A binder for this site must cover a nonpolar patch of helix, made of alanine, proline and branched side chains, while accommodating the polar and charged groups around it. Burying the patch can pay, but polar atoms that lose their water need new hydrogen-bond partners.

The target is a STAS/SEC14 domain-containing protein from Candidatus Lambdaproteobacteria bacterium RIFOXYD2_FULL_50_16. All structures and binding effects here are computed estimates that only experiments could confirm.

Target sequence: MYKLEVHKHEKLVVAEYASSVTMAEVIEVTQKMITHPDYNPSLDGVSDYRNGNILFSVQEITAFADEASKNKIAAGRWCMLVSRPQETALLAIFKEHVKAQHPIELFCTLKAASEYLGKDLSKYLPLD

Starting minibinder, 78 residues: NNDEEDILEELMKEFEKMLEDFSDDPEEILERLVKIFIKFFYKIKRKHDDGDDEFIYEILLGIYEFIYAYEAKKRKKK

Predicted structure:
Amino acid sequence: MYKLEVHKHEKLVVAEYASSVTMAEVIEVTQKMITHPDYNPSLDGVSDYRNGNILFSVQEITAFADEASKNKIAAGRWCMLVSRPQETALLAIFKEHVKAQHPIELFCTLKAASEYLGKDLSKYLPLD
Amino acid sequence: NNDEEDILEELMKEFEKMLEDFSDDPEEILERLVKIFIKFFYKIKRKHDDGDDEFIYEILLGIYEFIYAYEAKKRKKK
Repeated sequence: MYKLEVHKHEKLVVAEYASSVTMAEVIEVTQKMITHPDYNPSLDGVSDYRNGNILFSVQEITAFADEASKNKIAAGRWCMLVSRPQETALLAIFKEHVKAQHPIELFCTLKAASEYLGKDLSKYLPLD
Repeated sequence: NNDEEDILEELMKEFEKMLEDFSDDPEEILERLVKIFIKFFYKIKRKHDDGDDEFIYEILLGIYEFIYAYEAKKRKKK
């Protein structure tokens, strides 16, 4: 399950995942983001996996990373919120596969992610 | 393999240094471990063309299981 918000005036994309997270959902979120009328690649972003159990494989995330890098879908400051070892490991692999095109950061607290973006994420996401 | 043994020695030195300079900041711990892991796997990946992402995942998972267990123990003490 997911919730996608594009905040034009804040220049921020917020993708919040919950329960089970499939690659089909990540692809759907990405497609909805890039077709959103308020989206452009310069927006900052946060993808929150703290309450989402990732069900996709290493092969799926690396294929997604390569495709996302090739299409240059984002150029702003982007970060991932994580709270569990499996999600952290998978998203660290994603980070490595995209780092030449779009450096991203991983954080385990809302405060750290907010400081990185210079934006108060508590307005959009649940507290730790 | 001499190259693998040299890489392992370097990895062990980085872990020892991390333990000496241990930080209470979970983001700093995470970043340091990821840097150590990247040094190790970048050297192995250069040797193995296809990149064994599944093998990389297994090692990362072990590292993060350690970090999260350590952080959970710290929170119990508070």

Each variant is built on and compared with the best so far, called the working design. Replacements are always in the binder, whose second and third helices face the target.

## Variant 1: L60Y

Binder Leu60, in the third helix, rests against target Ala89. With L60Y, computed binding is essentially unchanged, so leucine stays. Tyrosine also reaches target Ala92 and Ile93, but the pose shifts and binder Asp53 leaves target Thr62, so gains and losses may cancel.

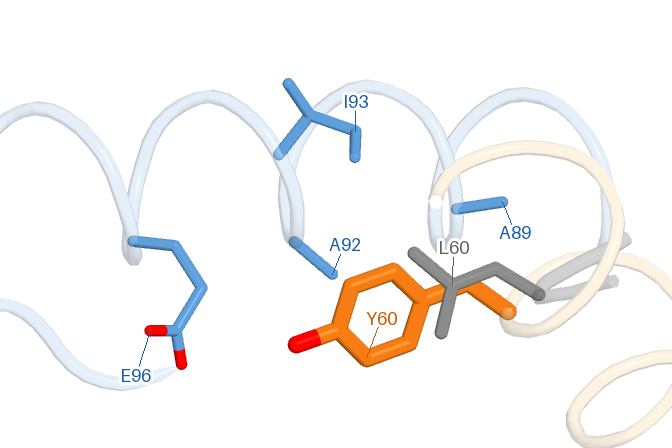
L60Y near target Ala89, Ala92 and Ile93, with the old side chain gray, the new one orange and target residues blue. In every panel, a dashed line is a polar contact in that particular model; only those that persist from model to model count as bonds in the text.

## Variant 2: D53A

In the same helix, Asp53 lies against target Thr62 and hydrogen-bonds to His97. D53A is computed to be strongly unfavorable, and the model cannot place the binder reliably. Alanine has no side-chain acceptor, which suggests that the bond to histidine helps anchor this end.

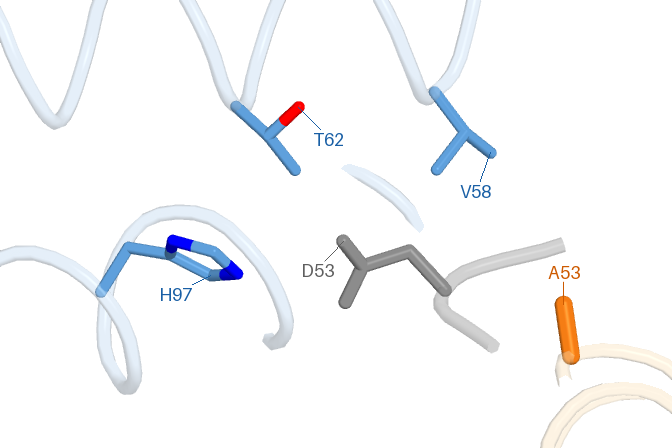
D53A laid onto the earlier pose, near target Val58, Thr62 and His97.

## Variant 3: Y68A

Farther along, Tyr68 covers target Ser83, Arg84 and Pro85 and hydrogen-bonds to Thr88. Computed binding goes down with Y68A, and the pose becomes uncertain. A methyl group probably leaves the target's loop uncovered, and it cannot make the hydrogen bond.

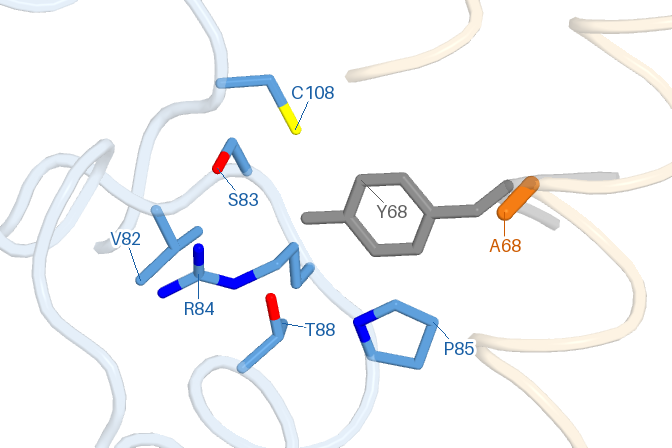
Y68A beside target Ser83, Arg84, Pro85 and Thr88.

## Variant 4: Y68M

Y68M puts a long, flexible side chain in place of that ring and its bond to target Thr88. This variant is much less likely to bind, by the model, and has no dependable pose. Nonpolar length alone seems a poor substitute for a flat ring carrying a hydroxyl.

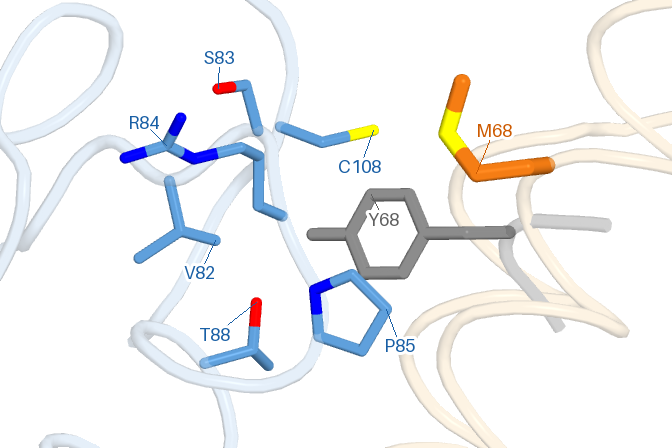
Y68M beside target Ser83, Arg84, Pro85 and Thr88.

## Variant 5: Y64F

One turn back, Tyr64 sits on target Pro85, Thr88 and Ala89. Y64F is computed to be favorable and enters the working design. Phenylalanine touches the same residues. The old hydroxyl had no modelled hydrogen bond to the target, so removing it may spare the cost of stripping away its water.

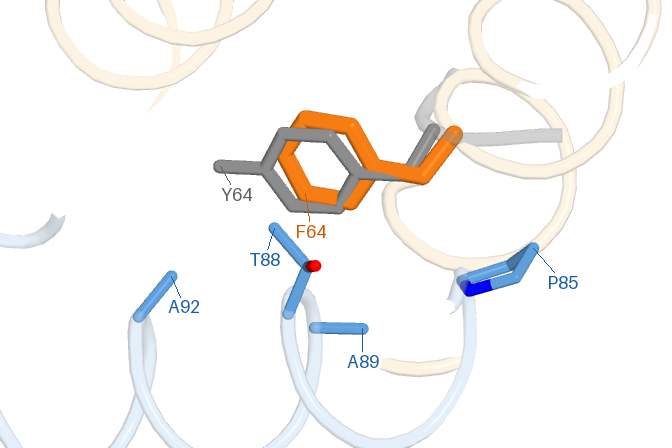
Y64F with target Pro85, Thr88 and Ala89.

## Variant 6: L60Y

L60Y returns, now alongside Phe64, with Leu60 still touching target Ala89. This time computed binding goes down. Tyrosine makes no lasting contact with the target, a sign that a replacement's effect can depend on its neighbors.

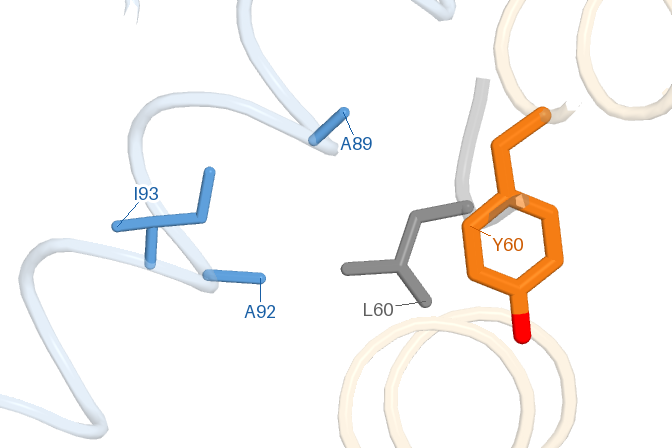
L60Y near target Ala89, Ala92 and Ile93.

## Variant 7: K45F

Lys45, in the binder's second helix, has no stable target contact. K45F is computed to be about neutral and is not kept. Phenylalanine also stays off the target. Binder Arg46 gains a salt bridge to target Glu96 but approaches the like-charged Lys99, perhaps offsetting the benefit.

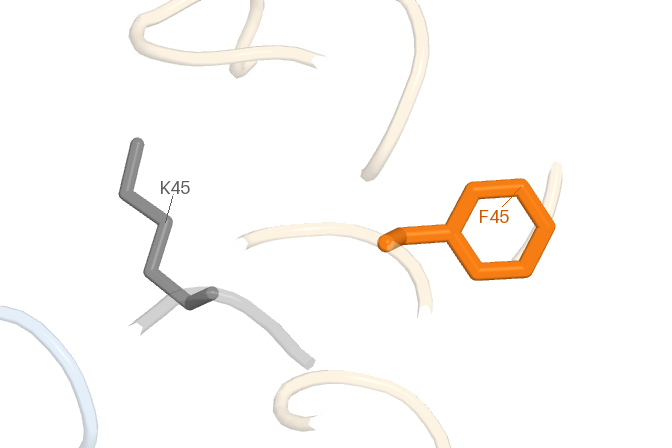
K45F with the old binder laid onto the new pose and no target residue close enough to draw.

## Variant 8: L30I and F64K

Leu30, in the second helix, touches target Cys108, while Phe64 covers target Pro85, Thr88 and Ala89. Together, L30I and F64K send computed binding sharply down, leaving no trustworthy pose. Lysine may bring charge onto a largely nonpolar patch, and isoleucine's branching may fit poorly, but their effects cannot be separated.

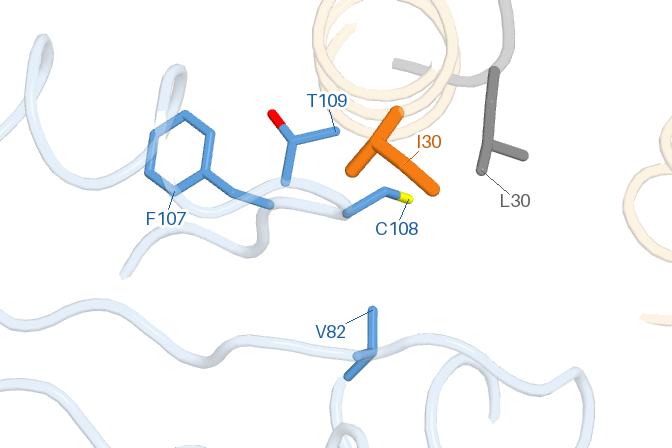
L30I laid onto the earlier pose, near target Val82, Phe107, Cys108 and Thr109.

## Variant 9: E31I

In the working design, Glu31 of the second helix touches target Phe107 and Ala112. It hydrogen-bonds to the target's Cys108 and Thr109 backbone and to the Thr109 side chain. By the model, E31I is far less likely to bind, and its placement is unresolved. Isoleucine cannot supply those bonds and probably leaves the loop's polar groups unsatisfied.

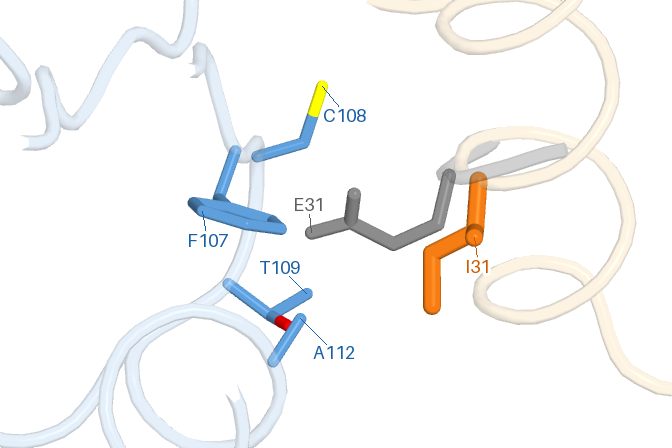
E31I laid onto the earlier pose, near target Phe107, Cys108, Thr109 and Ala112.

## Variant 10: E27D and R32K

Nearby, Glu27 touches target Thr109 and lies close to the like-charged target Asp128, while binder Arg32 has no regular target contact. With E27D and R32K, computed binding goes up, and both are carried forward.

Asp27 nestles against target Phe107, Cys108, Thr109 and Ala112, making the backbone and side-chain hydrogen bonds seen earlier for Glu31. Binder Pro26 gains target Cys108, and binder Leu30 gains target Thr88 and Leu106. Lys32 stays off the target. The shorter acid plausibly fits the loop better and eases repulsion, though neither replacement is tested alone.

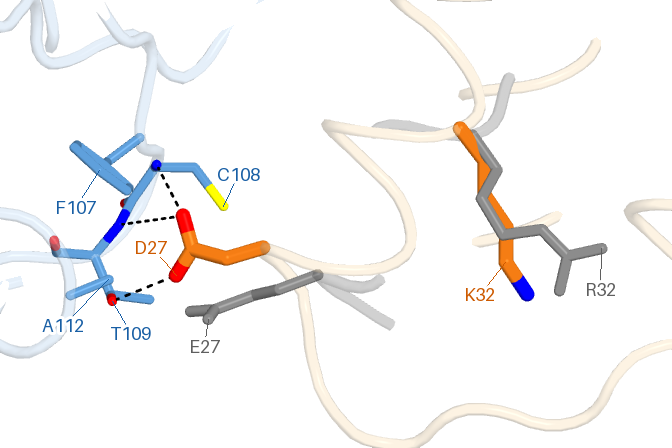
E27D and R32K with the old binder laid onto the new pose, near target Phe107, Cys108, Thr109 and Ala112.

## Variant 11: L60F

By now, binder Leu60 has no consistent target contact. L60F is more likely to bind, by the model, and joins the working design. The ring only grazes target Ala89, too little to explain the result. The effect may be indirect: binder Phe37 gains target Ala92 and Glu96, binder Val34 moves from target Ala92 to Lys95, and binder Leu30 loses target Val82 and Thr88.

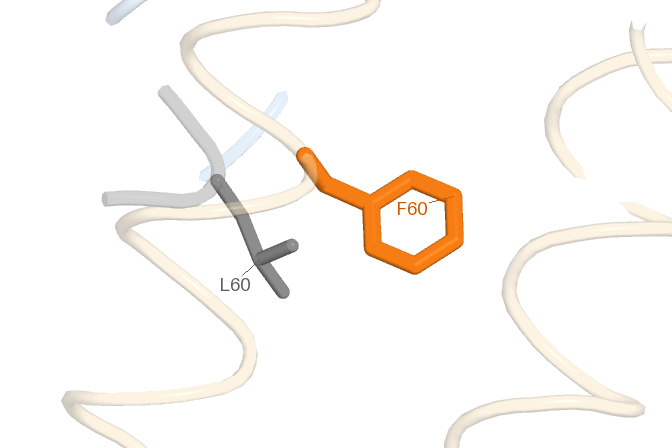
L60F, with no target residue close enough to draw.

## Variant 12: Y68L

Binder Tyr68 now covers target Ser83, Arg84, Pro85 and Thr88, still hydrogen-bonding to the last. Y68L is computed to be very unfavorable. Leucine retains only Pro85, and the second helix's contacts rearrange. It apparently lacks the reach and polar tip this spot favors.

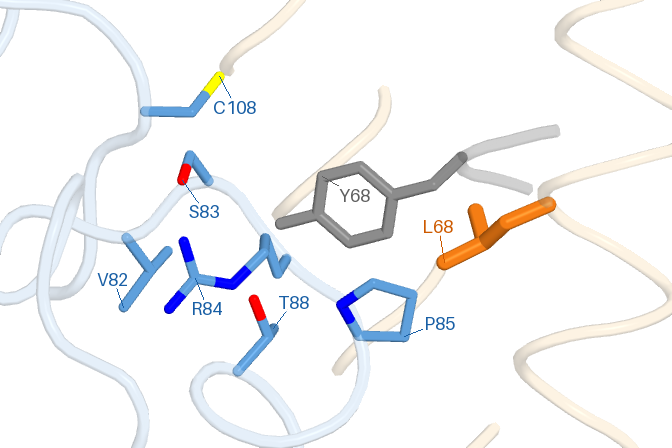
Y68L beside target Ser83, Arg84, Pro85 and Thr88.

## Variant 13: D24L

Asp24 lies in a binder loop, without persistent target contacts. Computed binding falls steeply with D24L. Leucine makes none either, so direct contacts offer no explanation. Binder Pro26 loses target Cys108, and other second-helix contacts shift. Aspartate may help shape the loop leading into that helix.

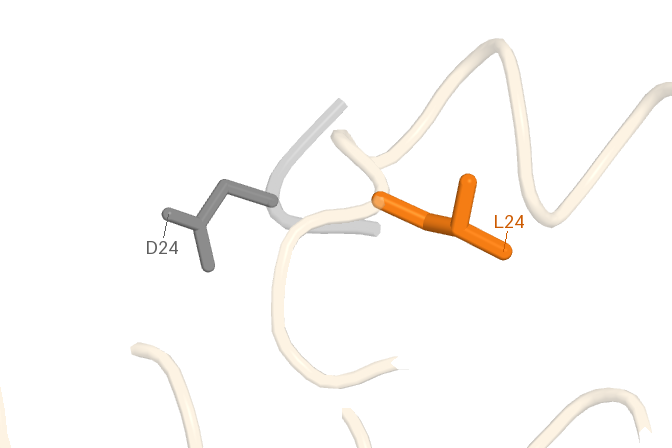
D24L with the old binder laid onto the new pose and no target residue close enough to draw.

## Variant 14: Y68A

Y68A is tried on the current working design, where Tyr68 spans target Ser83, Arg84, Pro85 and Thr88. The model rates it far less likely to bind. Alanine merely brushes Pro85, and distant binder Tyr42 loses its hydrogen bond to target Lys99, suggesting that Tyr68 steadies the wider interface.

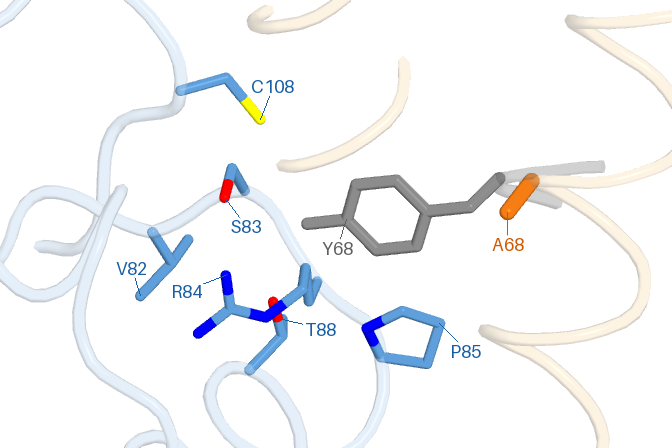
Y68A beside target Ser83, Arg84, Pro85 and Thr88.

## Variant 15: D27T

Binder Asp27 hydrogen-bonds to the target's Cys108–Thr109 loop. For D27T, computed binding goes far down and no reliable pose emerges. Threonine is polar, but its single hydroxyl probably cannot stand in for two charged carboxylate oxygens.

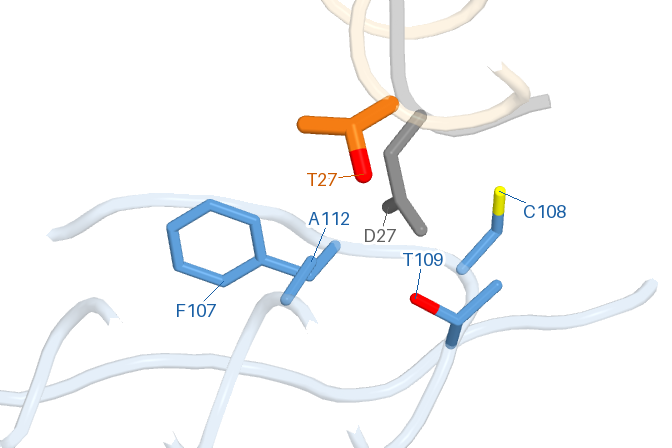
D27T near target Phe107, Cys108, Thr109 and Ala112.

## Variant 16: E65D

Glu65, in the third helix, leans on target Pro85. E65D is computed to be unfavorable. Aspartate keeps that contact, so the cause is unclear, though its weaker preference for helices may matter.

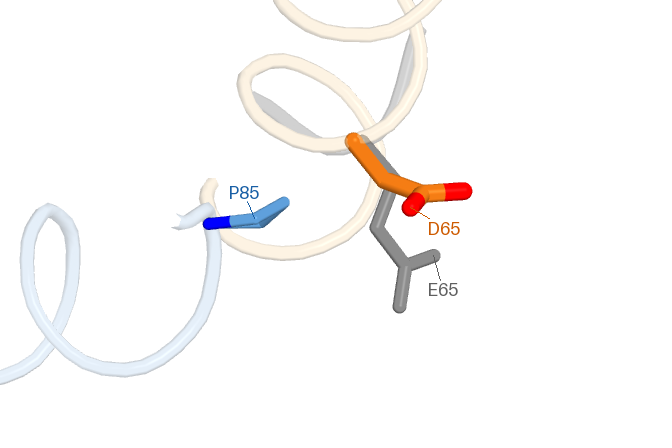
E65D beside target Pro85.

## What the target favors

The best design carries E27D, R32K, L60F and Y64F. It has a confidently modelled interface and is predicted to be far more likely to bind than the start.

Final sequence: NNDEEDILEELMKEFEKMLEDFSDDPDEILEKLVKIFIKFFYKIKRKHDDGDDEFIYEIFLGIFEFIYAYEAKKRKKK

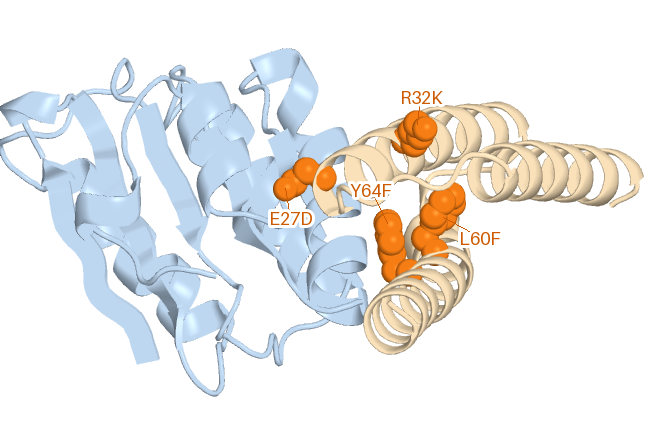
The final complex, with the target pale blue, the binder pale orange and side chains that differ from the start as orange spheres.

The predictions favor a nonpolar center held between polar anchors. In the center, binder Phe64 suits target Pro85, Thr88 and Ala89. Binder Tyr57, Leu61 and Phe37 cover more of the patch, though they are never varied. Phenylalanine is also preferred at binder position 60, probably indirectly.

At the edges, the model favors a carboxylate at the target's Cys108–Thr109 loop, supplied by binder Asp27, and binder Asp53 facing target His97. Binder position 68 does best with tyrosine, covering target Ser83 through Pro85 and bonding to Thr88.

The predictions argue against aliphatic replacements for Tyr68, removing those anchoring acids, shortening binder Glu65, or placing leucine at binder position 24, even though that loop residue stays off the target.